# Reading a minibinder's interface with a head decoration protein

The target was a head decoration protein from Methylobacteriaceae, possibly a single domain of it, and the starting design was a 70-residue helical minibinder. Every structure and binding verdict here was computed rather than measured.

Target sequence: MGTSNVFATYDPTALFAGAFPVRHRSVTIASGANTAGTPLKRGTLLGRNSTTDKYVPCVKTANDGSQTPVAVLAAPVDAGSADVVGPAYFEGEFAAEIMVIDASWTVAQVQAALRQASSDIYVRGVGVLG

Starting design: SIERRYEEAMNLLFALVDKYPSLSSFVQMIYNTNIDDIDVDEYDYSKYPPELEPFLKEVIRVKKEYVRSQ

Backbone model:
Amino acid sequence: MGTSNVFATYDPTALFAGAFPVRHRSVTIASGANTAGTPLKRGTLLGRNSTTDKYVPCVKTANDGSQTPVAVLAAPVDAGSADVVGPAYFEGEFAAEIMVIDASWTVAQVQAALRQASSDIYVRGVGVLG
Amino acid sequence: SIERRYEEAMNLLFALVDKYPSLSSFVQMIYNTNIDDIDVDEYDYSKYPPELEPFLKEVIRVKKEYVRSQ
Repeated sequence: MGTSNVFATYDPTALFAGAFPVRHRSVTIASGANTAGTPLKRGTLLGRNSTTDKYVPCVKTANDGSQTPVAVLAAPVDAGSADVVGPAYFEGEFAAEIMVIDASWTVAQVQAALRQASSDIYVRGVGVLG
Repeated sequence: SIERRYEEAMNLLFALVDKYPSLSSFVQMIYNTNIDDIDVDEYDYSKYPPELEPFLKEVIRVKKEYVRSQ
């Protein structure tokens, strides 16, 4: 019995810019990180609240530690009504044009912040973020 | 290696959740249960697209092997 090759029409590597092996880890996404019903997308740049150890979209103007980019969300998460555990990448080379980066950042600013934090995440490409 | 197979299987699963939102509960099961307690043939796949069942079974098998290798 043949099966439909649904996997041949979908490119799971579209987020990655390089051949670097990509490990994922569990993170807690903080309640309220997104509006309920509008999940955070795969590729969302994440920061960590240094007090709670919970992750939210990385916003450059935050002041709770989550302004430092530390991870990239690996699968969609809807934490609109509660904390949710989901996967994130803490290493790898990622295509900026497919990532979800808060409008507070330019791509160049994200790249600089990742280097200043000595992160194993690398963002490649140039994009204009609103 | 089993690490590479595990990472590849999980990355494909993560990407598929965008197309098949019901898979988010499968991802949550993978992260929230002891996978050795899951019997791949007795697990209830009825809430997931039936065309994905062979792949979802493979994810469970690969994770079991990965956990054992740790």

The binder's first helix made most of the contacts, lying across the target's Arg23 and His24, its Ala74 to Pro76 loop and its strand residues Pro87 and Tyr89. The second helix also met the target's His24 and Pro87, while the third reached its Val6 and Phe7. Each mutant was built from, and compared with, the best design so far, called the current lead.

## 1. Phe14 to Asp

Phe14, in the first helix, rested against the target's His24, Ala74, Ala75 and Pro87. With Asp introduced, the predicted verdict for binding was impairment. The mutant could not be placed reliably on the target, perhaps because a small, charged side chain cannot replace a ring on this largely nonpolar patch.

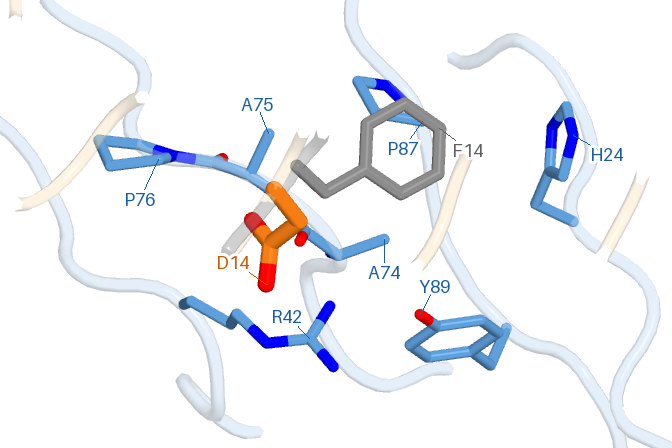
Phe14 to Asp, overlaid on the earlier pose, with the old side chain gray, the new one orange and target residues, including His24, Ala74 and Pro87, blue. Here and below, any dashes link polar atoms that lie close in one sampled model; the text goes by what most predictions agree on, which may be fewer bonds.

## 2. Phe14 to Trp

The same ring, between the target's His24 and Pro87, was enlarged to Trp. Judged against the current lead, the modelled hold was neither firmer nor looser. Trp kept the old contacts and reached the target's Tyr89, suggesting room for a larger aromatic but little reward for it.

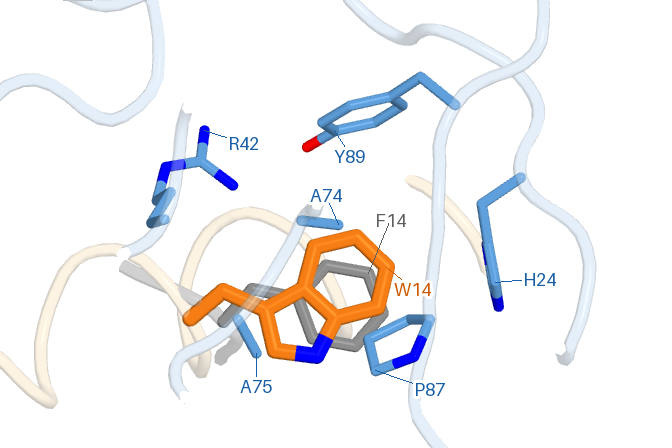
Phe14 to Trp, with the target's His24, Ala74, Ala75, Pro87 and Tyr89.

## 3. Leu52 to Tyr

Leu52, in the third helix, touched the target's Val6. The computed interface with Tyr was about as good as the current lead's. Tyr found no lasting partner, so the Val6 contact probably contributed little.

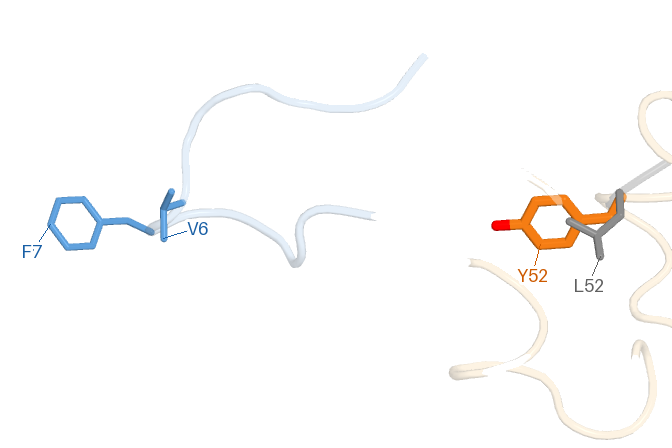
Leu52 to Tyr, with the target's Val6 and Phe7.

## 4. Tyr31 to His

Tyr31, in the second helix, hydrogen-bonded to the target's His24 and leaned on His24, Ser26 and Pro87. His was predicted to make the binder neither tighter nor looser. It bonded to the target's Ser26 instead. Elsewhere, the binder's Glu3 formed a salt bridge with the target's Arg23, its Glu8 met Pro21 and its Gln28 bonded to the Val85 backbone. These gains may have offset the lost packing.

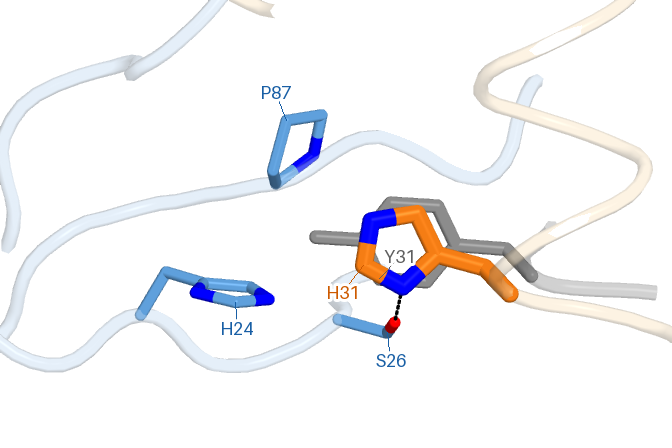
Tyr31 to His, with the target's His24, Ser26 and Pro87.

## 5. Leu52 to Ala

Leu52, the partner of the target's Val6, was trimmed to Ala. Predicted affinity held steady. Ala made no consistent target contact, and with both larger and smaller replacements tolerated, this position looked peripheral.

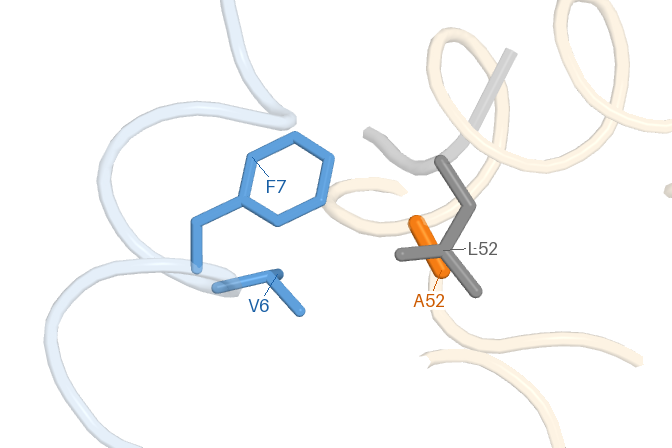
Leu52 to Ala, with the target's Val6 and Phe7.

## 6. Phe55 to Ala

Phe55, also in the third helix, lay against the target's Phe7. With Ala introduced, the computed verdict was no change. The aromatic contact disappeared, again suggesting that this helix supplied little of the binding.

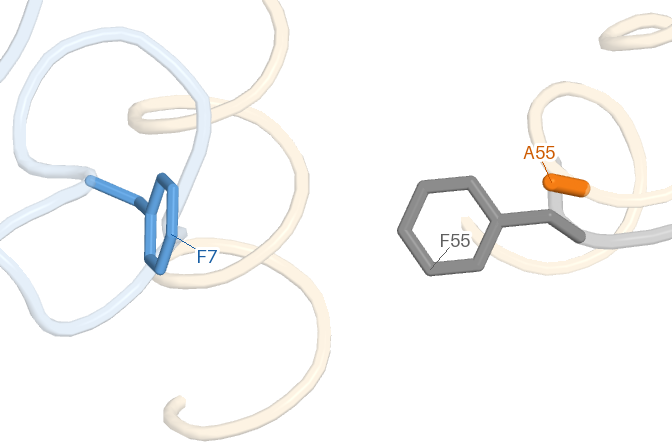
Phe55 to Ala, with the target's Phe7.

## 7. Val17 to Leu

Val17, in the first helix, touched the target's Pro76. Against the current lead, the Leu mutant's predicted grip was much the same. The longer side chain reached the target's Ala75 as well, but that extra nonpolar contact apparently added little.

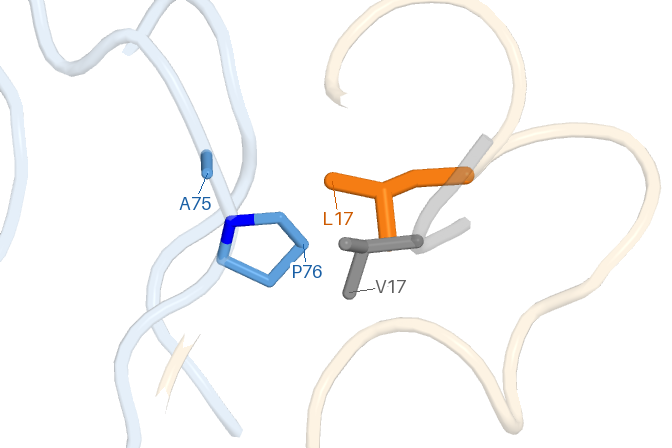
Val17 to Leu, with the target's Ala75 and Pro76.

## 8. Leu12 to Met

Leu12, in the first helix, sat against the target's Phe7 and Pro12. The modelled interface with Met roughly equalled the current lead's. Met kept Phe7 and lost Pro12, so a flexible hydrophobic side chain seemed sufficient here.

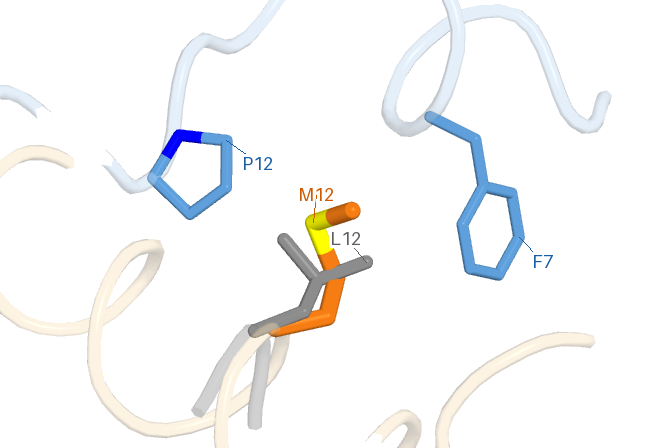
Leu12 to Met, with the target's Phe7 and Pro12.

## 9. Val17 to Ile

Val17, beside the target's Pro76, gained one carbon as Ile. The mutation was predicted to make a tighter binder, and this mutant became the current lead. Ile still touched only Pro76, but the pose shifted and the binder's Phe55 left the target's Phe7. The new seating may have helped, although the contacts alone did not explain the gain.

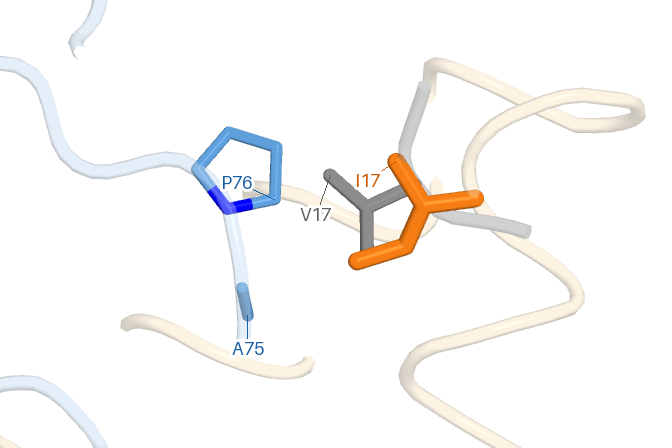
Val17 to Ile, with the target's Ala75 and Pro76.

## 10. Asn11 to His

In the Ile17 lead, Asn11 of the first helix hydrogen-bonded to the target's Val22 backbone and to Tyr89, which it also rested on. With His introduced, computed affinity stayed level. Both bonds were lost and the binder moved, bringing His11 against the target's Pro12 and the binder's Ser24 against Pro76. This new packing may have compensated.

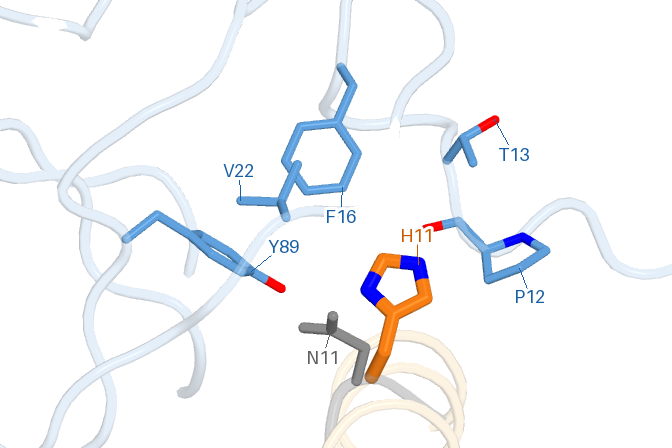
Asn11 to His, with the target's Pro12, Val22 and Tyr89.

## 11. Phe14 to Met

Phe14 still covered the target's His24, Ala74, Ala75 and Pro87. With Met in its place, the prediction was for impaired binding. Met touched all of these and Tyr89, and the binder's Ser24 gained the target's Pro76. However, the pose shifted, and the binder's Tyr6 lost its packing and Glu7 its hydrogen bonds with the target's His24. Together with the Asp and Trp results, this suggested that a rigid ring helps seat the helix.

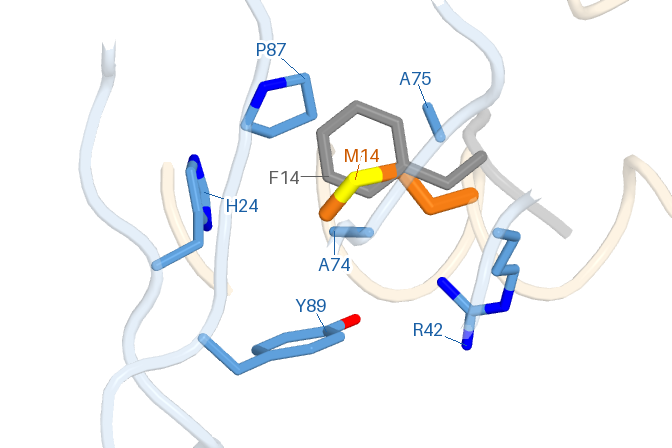
Phe14 to Met, with the target's His24, Ala74, Ala75, Pro87 and Tyr89.

## 12. Asn32 to Glu

In the current lead, Asn32 of the second helix lay against the target's Val85 and hydrogen-bonded to its backbone. The Glu mutant's modelled hold was far looser. Glu made no stable contact, and the binder's Glu7 lost its bonds to the target's His24. An amide can both donate and accept hydrogen bonds, so the longer, charged Glu, which only accepts, was probably a poor match for this strand's backbone.

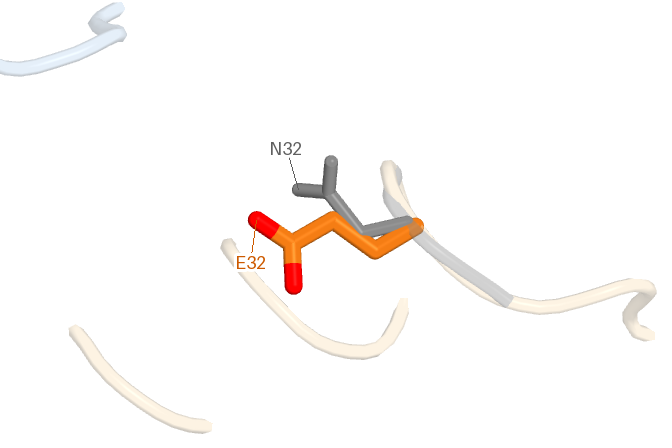
Asn32 to Glu, with the old binder overlaid on the new pose and no target residue near enough to draw.

## 13. Tyr31 to Phe

Tyr31 now hydrogen-bonded to the target's His24 and contacted His24, Val85 and Pro87. The computed interface with Phe was far better, making this mutant the current lead, with Ile17 retained. The hydrogen bond vanished, the pose shifted, and the ring added the target's Gly86 to its neighbours. Removing the hydroxyl plausibly let a fully nonpolar ring settle against the strand, an advantage the smaller, polar His would not have offered.

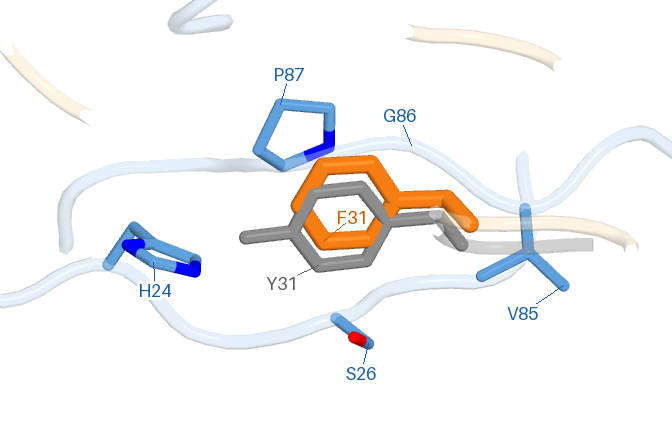
Tyr31 to Phe, with the target's His24, Val85, Gly86 and Pro87.

## 14. Ala15 to Leu

Ala15, in the first helix, now only grazed the target's Arg42. Leu was expected to leave the binder about as tight as the current lead. Both Leu15 and the binder's Asn11 picked up contact with the target's Phe16, which suggested that this spot accepts bulk without needing it.

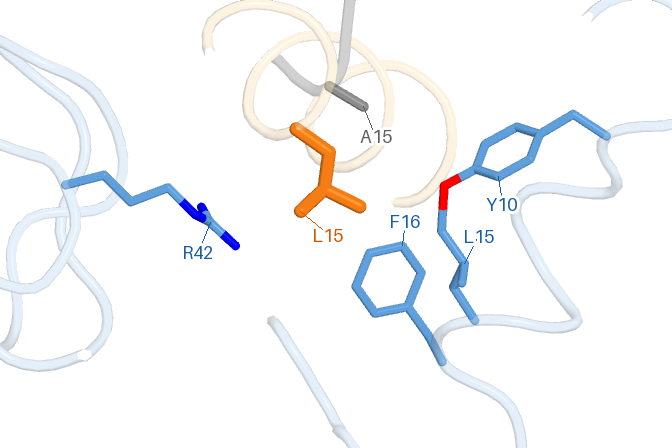
Ala15 to Leu, with the target's Tyr10, Phe16 and Arg42.

## 15. Asn11 to His

This mutation was repeated in the Phe31 lead, where Asn11 still bonded to the target's Val22 backbone and Tyr89. With His introduced, predicted affinity fell. The pose shifted, and His merely brushed the target's Phe20 and Tyr89. The same bonds were lost as in mutant 10, but no new packing appeared, which may explain why a mutation tolerated in one background was costly in another.

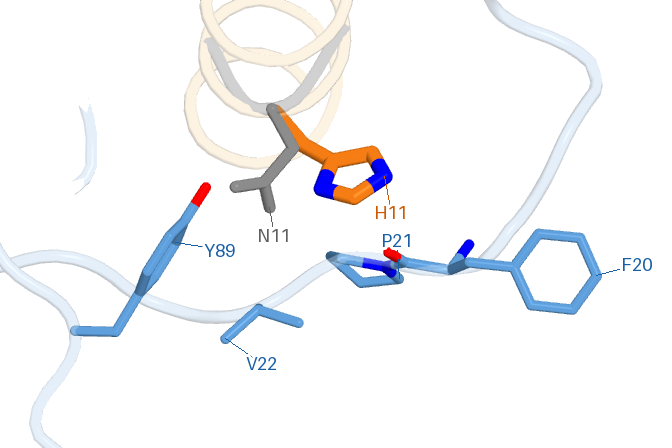
Asn11 to His, with the old binder overlaid on the new pose beside the target's Phe20, Val22 and Tyr89.

## 16. Ile17 to Thr

Ile17 rested on the target's Pro76. With Thr introduced, the computed verdict was improvement, and this mutant became the current lead. Thr kept Pro76, while the binder's Asp18 formed a salt bridge with the target's Arg42 and its Val27 met Ala75. The benefit may have come from these neighbours, since neither size nor hydrophobicity accounted for all the results at position 17.

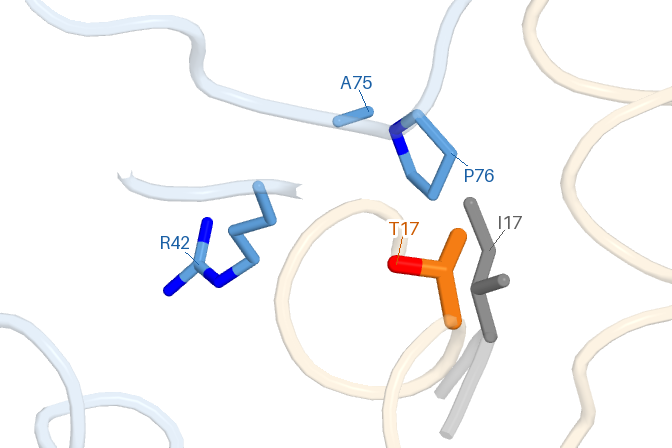
Ile17 to Thr, with the target's Arg42, Ala75 and Pro76.

## 17. Glu51 to Tyr

Glu51, in the third helix, had no regular partner on the target. Judged against the current lead, the Tyr mutant's predicted hold was about the same. Tyr found no partner either, and a new hydrogen bond from the binder's Ala15 backbone to the target's Tyr10 made no evident difference.

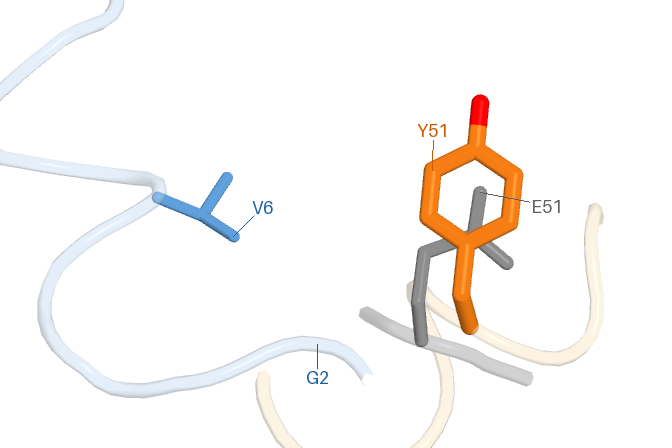
Glu51 to Tyr, with the target's Gly2 and Val6.

## What this target wants

The best design was mutant 16, which differed from the start by Val17 to Thr and Tyr31 to Phe. It had a confidently modelled interface and was predicted to bind far better than the starting design.

Final design: SIERRYEEAMNLLFALTDKYPSLSSFVQMIFNTNIDDIDVDEYDYSKYPPELEPFLKEVIRVKKEYVRSQ

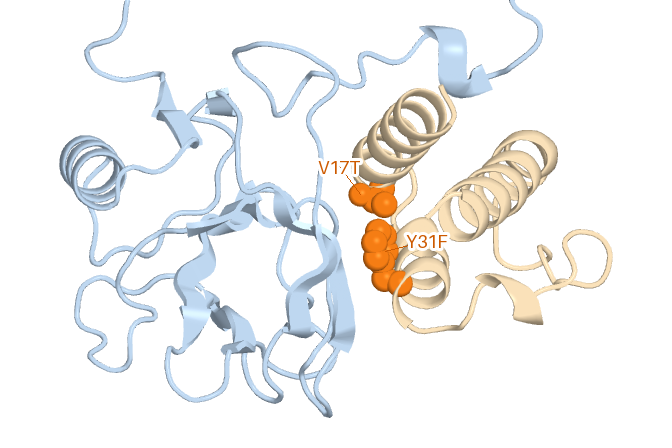
The final complex, with the target pale blue, the binder pale orange and the side chains changed from the start as orange spheres.

The predictions favored a pair of aromatic rings around the target's His24 and Pro87. Binder position 14 suited Phe or Trp, and position 31 preferred Phe to Tyr or His. Beside them, Asn32 and Asn11 supplied hydrogen bonds to the backbones of the target's Val85 and Val22, respectively, with Asn11 also bonding to Tyr89. At position 17, against the target's Pro76, Thr did best in the Phe31 background, accompanied by a salt bridge from the binder's Asp18 to the target's Arg42.

The predictions argued against Asp or Met at binder position 14, Glu at 32 most strongly, and His at 11 once Phe31 was present. The mutations tried at positions 12, 15, 51, 52 and 55 made little difference, and extra contacts alone did not ensure better predicted binding.